# Side chains at a minibinder interface with a Cytophagales M15C peptidase domain

A phenylalanine on a surface strand is the landmark of this site on the target, a Peptidase M15C domain-containing protein from Cytophagales. Beside it, a helix presents a leucine among charged side chains. The binder is a 94-residue minibinder. All complexes here are models, and all binding outcomes are predicted from them rather than measured.

Target sequence: MKTQAQLIAKFGDPYKNRLGFERKWMVFWEVPREITEAIPMIPKKIYLNYYAIVPLEDTFRELIANGLHEEIKTWDGCFNIRKKRGSSGISTHAWGIAVDLNANWNPFRGKVTWSPEFLAAWRQNGWICGADWSERSKDGMHFQWEGF

Starting binder sequence: MSKKAKKIAKKIIKKAMKGYEGKKKKLDAEPTPSLVKAARESVQNFVDQLLEIKSKLSPDDLEDTVIYAYRFFVSFFGVRLKDIVYDMLKKLLQ

Each mutant is made from and compared with the reference, the best design up to that point. Substitutions are always on the binder.

## Helix 3 and the target's charged residues

With R71->K in place, predicted binding falls. The helix 3 arginine forms a salt bridge with target E22 and rests against target F28 and Y47, while lysine keeps only Y47. The charge is unchanged, so arginine's reach and flat guanidinium group probably matter. The starting design remains the reference.

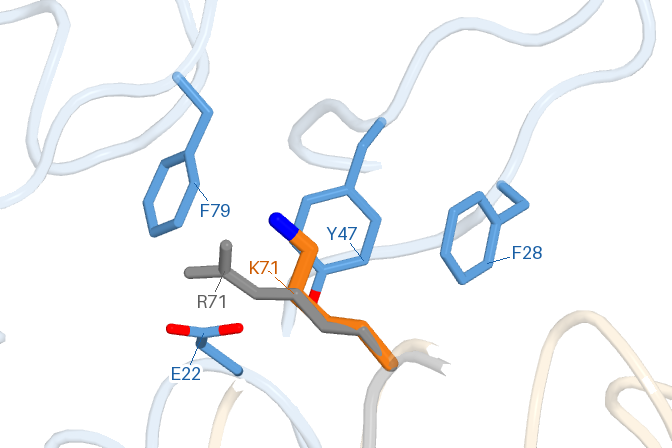
R71->K beside target E22, F28, Y47 and F79, with the old side chain gray, the new one orange and target residues blue. Throughout, dashed lines are the polar contacts of just the one model drawn; the text follows the consensus of the predictions, so the two can differ.

Carrying K25->G/D64->W, the modeled complex appears more stable than the reference. Binder loop position 25 has no steady target contact before or after. On helix 3, tryptophan trades the aspartate's salt bridge with target R18 for packing against R18 and I81, and binder D60 takes up a bridge to R18. The added burial may help, though a glycine effect on the loop cannot be excluded. Both substitutions carry forward.

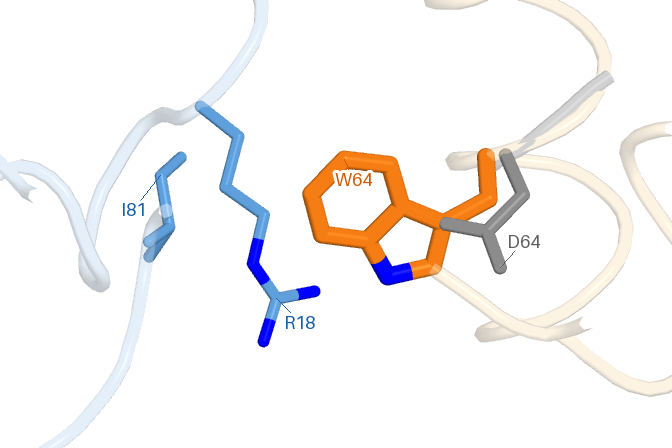
D64->W with target R18 and I81.

## The middle of helix 3 and target L19

Mutant I67->F has far lower predicted affinity than the reference. Either side chain touches target R18 and L19, but with phenylalanine, binder D60 loses its bridge to R18, E63 its packing there, and W64 its contact with target I81. The ring seems too bulky to let the neighboring helix turns settle, and I67 stays.

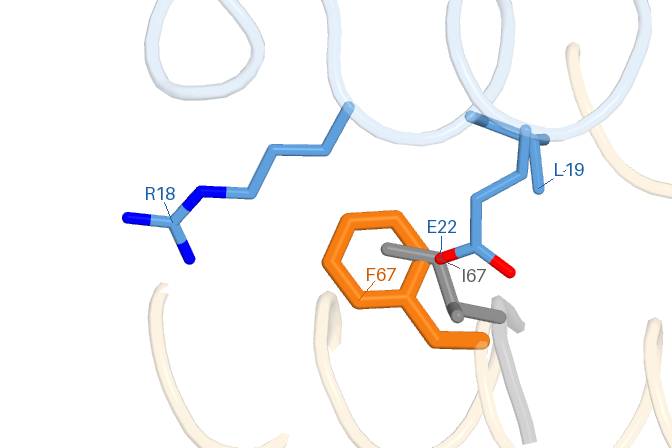
I67->F with target R18, L19 and E22.

With Y70->Q in place, predicted binding drops sharply. Tyrosine lies across target L19 and R23. Glutamine touches L19 and hydrogen bonds to its backbone, but leaves R23. Binder V66 gains contact with L19, while binder D60, W64 and R71 lose their links to target R18, I81 and F79, respectively. The hydrogen bond is apparently a poor exchange for a broad aromatic face.

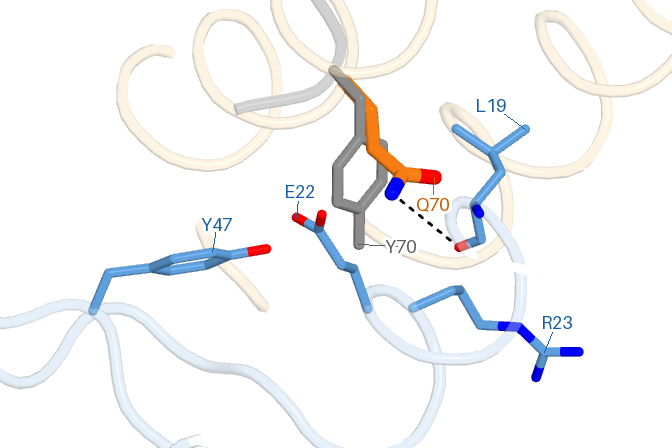
Y70->Q with target L19, E22, R23 and Y47.

Carrying Y70->R, the modeled complex appears far less stable than the reference. The mutant cannot be placed reliably on the target, so its contacts are unknown. Plausibly, it suffers from losing the ring over target L19 and from bringing a positive charge near target R23. Y70 is retained.

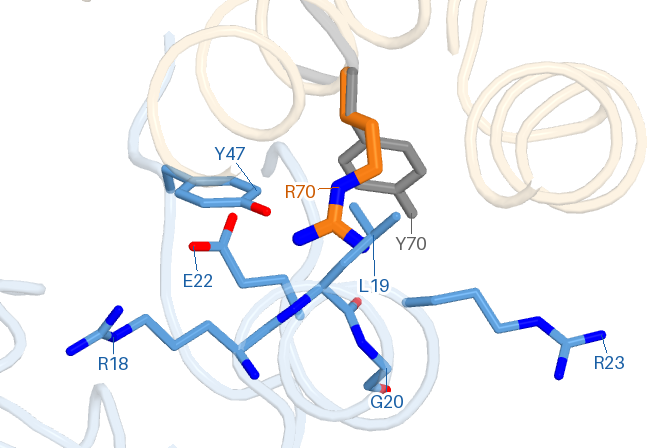
Y70->R, laid onto the earlier design's pose, with target R18, L19, G20, E22, R23 and Y47.

For I67->R/K90->Y, computed affinity is greatly decreased relative to the reference. Beforehand, I67 sits against target R18 and L19, and K90 on helix 4 only grazes L19. The mutant again has no trustworthy binding geometry. A positive charge in a packed position beside R18 is a likely liability, but the substitutions cannot be judged separately. Neither is kept.

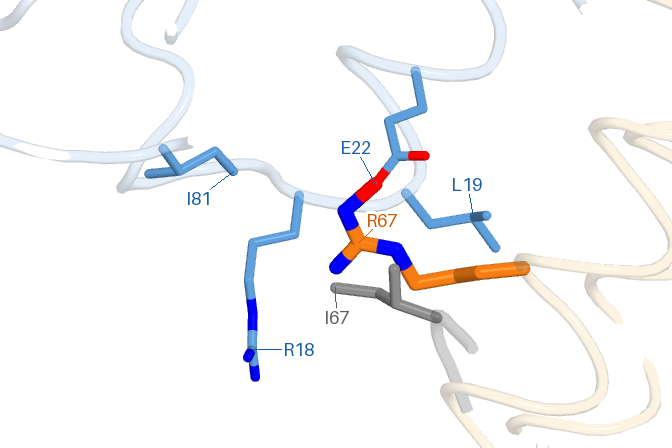
I67->R with target R18, L19, E22 and I81.

## The strand surface around target F28 and K45

With W64->D/S75->N in place, predicted binding weakens. Aspartate restores its salt bridge with target R18 at the expense of tryptophan's packing against R18 and I81 and of the bridge from binder D60. At position 75 on helix 3, asparagine touches target F28 and hydrogen bonds to K45, as serine does. The visible changes center on position 64, yet the larger asparagine could also carry a cost. The reference stands.

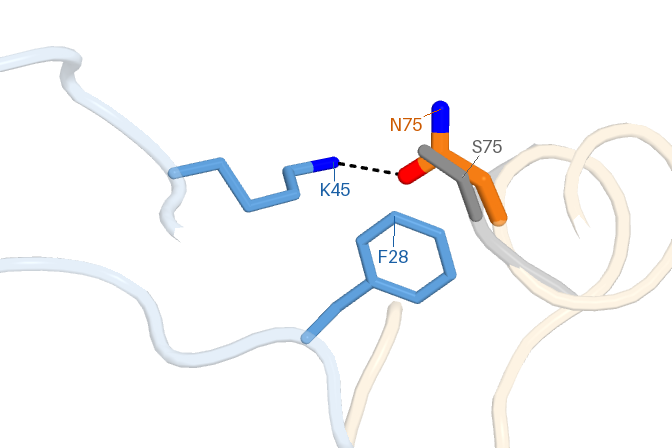
S75->N with target F28 and K45.

Carrying V79->N, the modeled complex appears more stable than the reference. Valine on helix 4 simply leans on target F28. Asparagine preserves that contact and adds a hydrogen bond to the F28 backbone, while binder Y70 gains contact with target E22. An exposed strand backbone offers polar groups that an amide can satisfy and valine cannot, which probably explains the gain. This mutant becomes the reference.

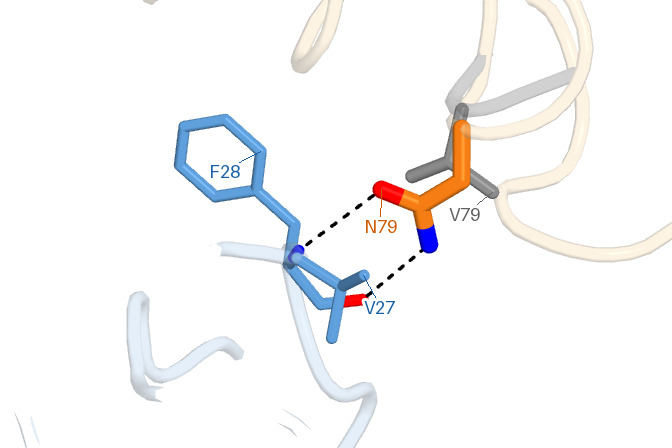
V79->N with target V27 and F28.

Mutant S75->D roughly matches the reference in predicted affinity. Contact with target F28 persists, serine's hydrogen bonding to target K45 becomes a salt bridge, and binder K82 gains packing against target R23. The cost of stripping water from a carboxylate may cancel the added attraction. S75 stays.

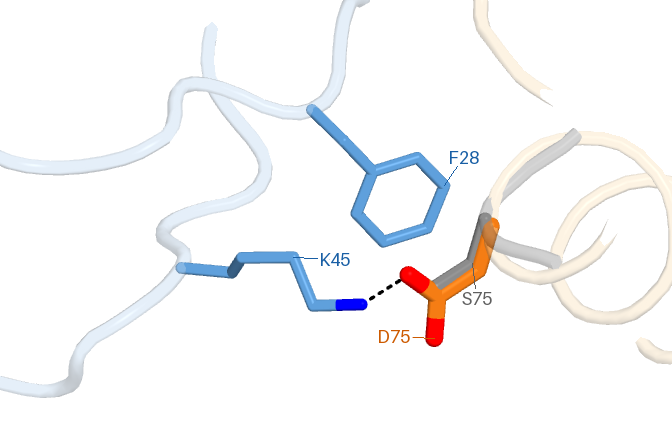
S75->D with target F28 and K45.

## The rim around target R18 and L19

With W64->D/K90->V in place, predicted binding stays about level. Position 64 exchanges packing against target R18 for a salt bridge, and binder D60 loses its own. Valine sits more closely against target L19 than lysine does, and binder N79 picks up target V27. Either valine offsets a loss at position 64, or tryptophan matters little in this background. The pair is not adopted.

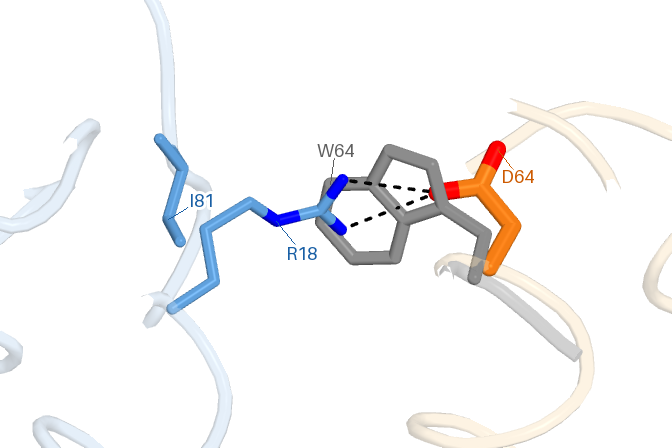
W64->D with target R18 and I81.

Carrying K90->E, the modeled complex appears about as stable as the reference. Both side chains merely brush target L19, and binder K82 gains packing against target R23. Tolerance of a charge reversal suggests that position 90 faces mostly solvent. The reference keeps K90.

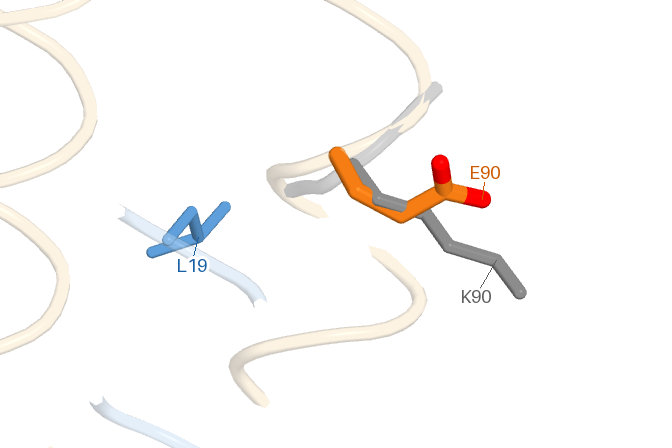
K90->E with target L19.

## The binder loop and helices facing the target strands

For L27->I/N79->I, predicted affinity is decreased relative to the reference. In the binder loop, isoleucine keeps leucine's contacts with target F28, E30 and K45. At binder position 79, isoleucine shifts to target V27, giving up both the packing and the backbone hydrogen bond with F28. That loss is the likelier cause and agrees with the valine comparison, though it is not isolated here. Neither substitution is kept.

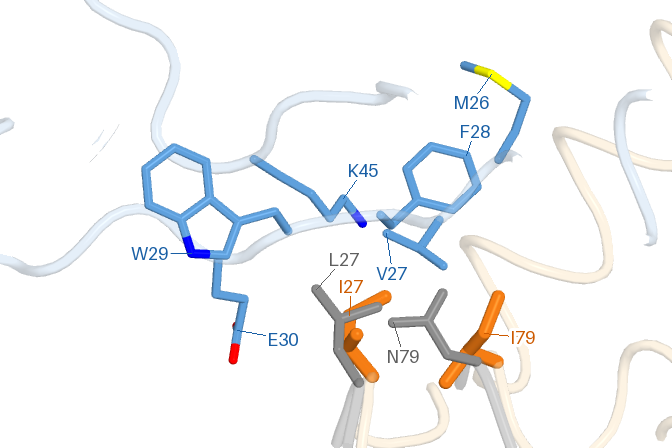
L27->I/N79->I with target M26, V27, F28, W29, E30 and K45.

With Y70->W/N79->F in place, predicted binding falls steeply. Tryptophan retains tyrosine's contacts with target L19, E22 and R23 and adds a hydrogen bond to Y47. The new phenylalanine touches target V27 and lacks asparagine's hold on F28. Binder K24 is no longer close to the like charge of target K45. The lost backbone bond and the bulk of the rings may contribute, but the contacts do not explain so large a drop. The reference is unchanged.

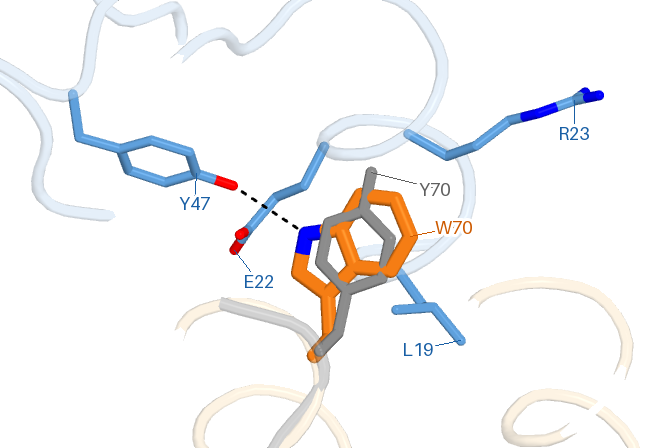
Y70->W with target L19, E22, R23 and Y47.

Carrying I12->L/L27->G, the modeled complex appears about as stable as the reference. Position 12 on helix 1 makes no lasting target contact in either form. Glycine gives up leucine's packing against target F28, E30 and K45 but makes a backbone hydrogen bond to E30. Elsewhere, binder N79 and K82 gain packing against target V27 and R23, respectively, binder L93 leaves target L19, and binder K24 no longer approaches K45. These exchanges may balance, and the mutant is set aside.

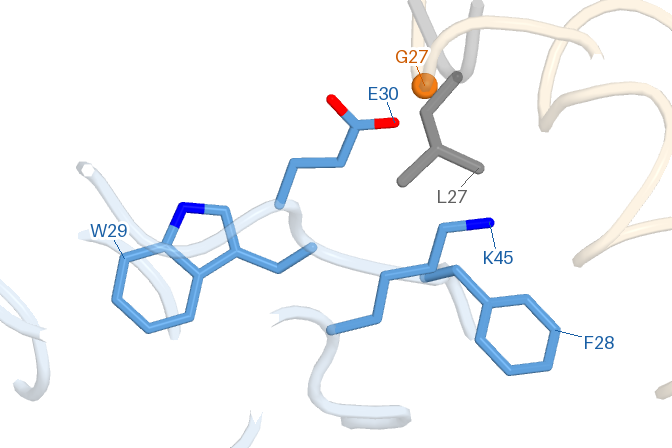
L27->G with target F28, W29, E30 and K45.

## Helix 3 opposite target R18 and E22

Mutant E63->R/W64->Q has lower predicted affinity than the reference. Binder E63 and W64 both lie against target R18, with E63 also forming a salt bridge. The new arginine finds no steady partner and glutamine only skims R18. Binder D60 loses its bridge as well, and N79 its packing against target F28. Removing the acidic, close-fitting surroundings of R18 probably accounts for the decline, with each substitution's share unknown. Neither is kept.

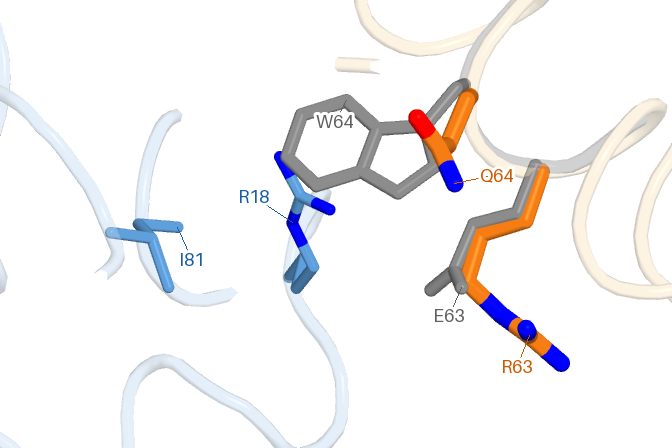
E63->R/W64->Q with target R18 and I81.

With R71->F in place, predicted binding falls. In this reference, arginine bridges to target E22 and lies against target Y47 and F79. Phenylalanine contacts target F28 and Y47 but cannot pair with the acid, and separating binder K24 from target K45 does not compensate. Since lysine also loses the E22 bridge, that interaction looks important. R71 stays.

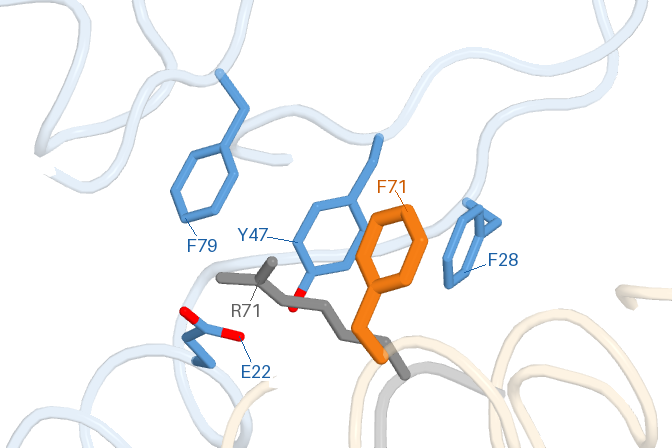
R71->F with target E22, F28, Y47 and F79.

## The outer helices and the flanks of the interface

Carrying K10->D/L35->D, the modeled complex appears about as stable as the reference. These positions, on helices 1 and 2, have no persistent target contact before or after, which probably explains the tolerance. Binder L93 loses contact with target L19 at no evident cost. The substitutions are not carried forward.

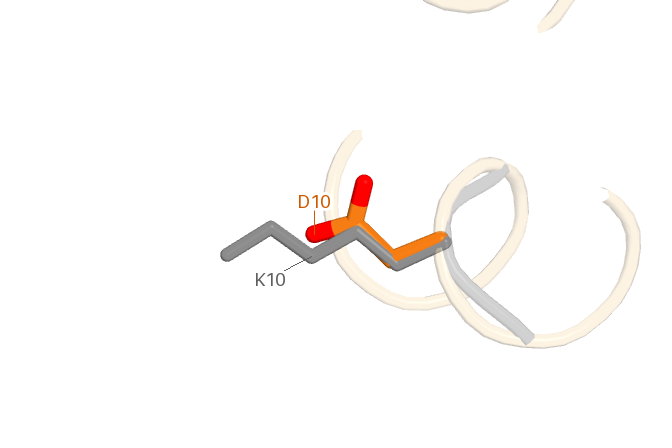
K10->D, with no target residue close enough to be drawn.

For L27->G/W64->D, predicted affinity is about matched to the reference. Glycine again replaces packing against target F28, E30 and K45 with a backbone hydrogen bond to E30. Aspartate replaces tryptophan's packing against target R18 with a salt bridge, and the bridge from binder D60 disappears. Binder N79 gains target V27, I67 loses target L19, and binder K24 parts from target K45. Neither large side chain seems essential in this combination, and the reference stands.

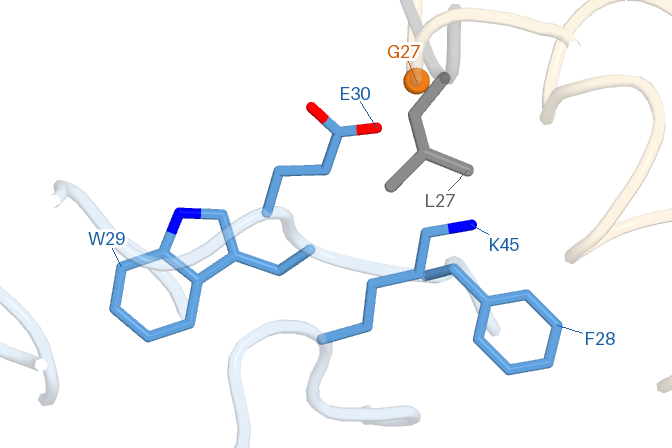
L27->G with target F28, W29, E30 and K45.

## The whole interface

The best design overall is K25->G/D64->W/V79->N, which is predicted to bind far better than the starting design.

Final binder sequence: MSKKAKKIAKKIIKKAMKGYEGKKGKLDAEPTPSLVKAARESVQNFVDQLLEIKSKLSPDDLEWTVIYAYRFFVSFFGNRLKDIVYDMLKKLLQ

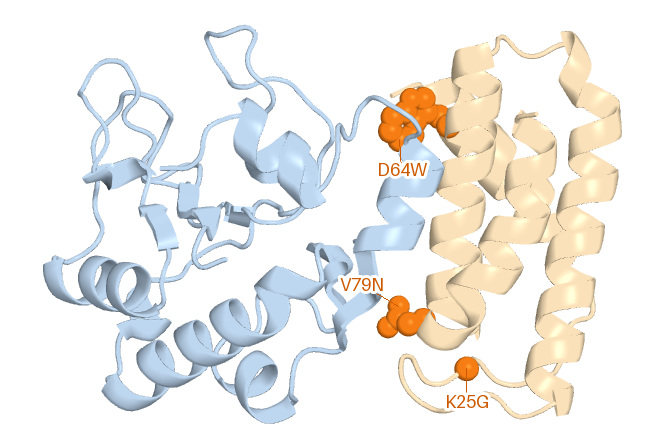
The whole final complex, with the target pale blue, the binder pale orange and the side chains that differ from the start as orange spheres.

Over the target helix, the predictions favor a compact hydrophobic isoleucine at binder position 67 against target R18 and L19, and tyrosine at 70 across target L19, E22 and R23. They favor arginine at 71, which reaches target E22 while lying against Y47. At the strand, they prefer asparagine at binder position 79, whose amide hydrogen bonds to the backbone of target F28. This is the only predicted gain traced to a single substitution.

Around that core, the favored designs give target R18 acidic partners, namely binder E63 with either D60 or D64. Tryptophan at 64 belongs to the best design, but its own contribution is uncertain. Serine or aspartate at 75 suits target K45, and binder positions 27 and 90 appear to allow some variety.

The predictions argue against phenylalanine at 67, glutamine or arginine at 70, and replacements at 71 that give up the bridge to target E22. Less directly, because the evidence comes largely from paired substitutions, they also discourage positive charge at 63 or 67 beside target R18, and hydrophobic side chains at binder position 79 that cannot hydrogen bond to the strand.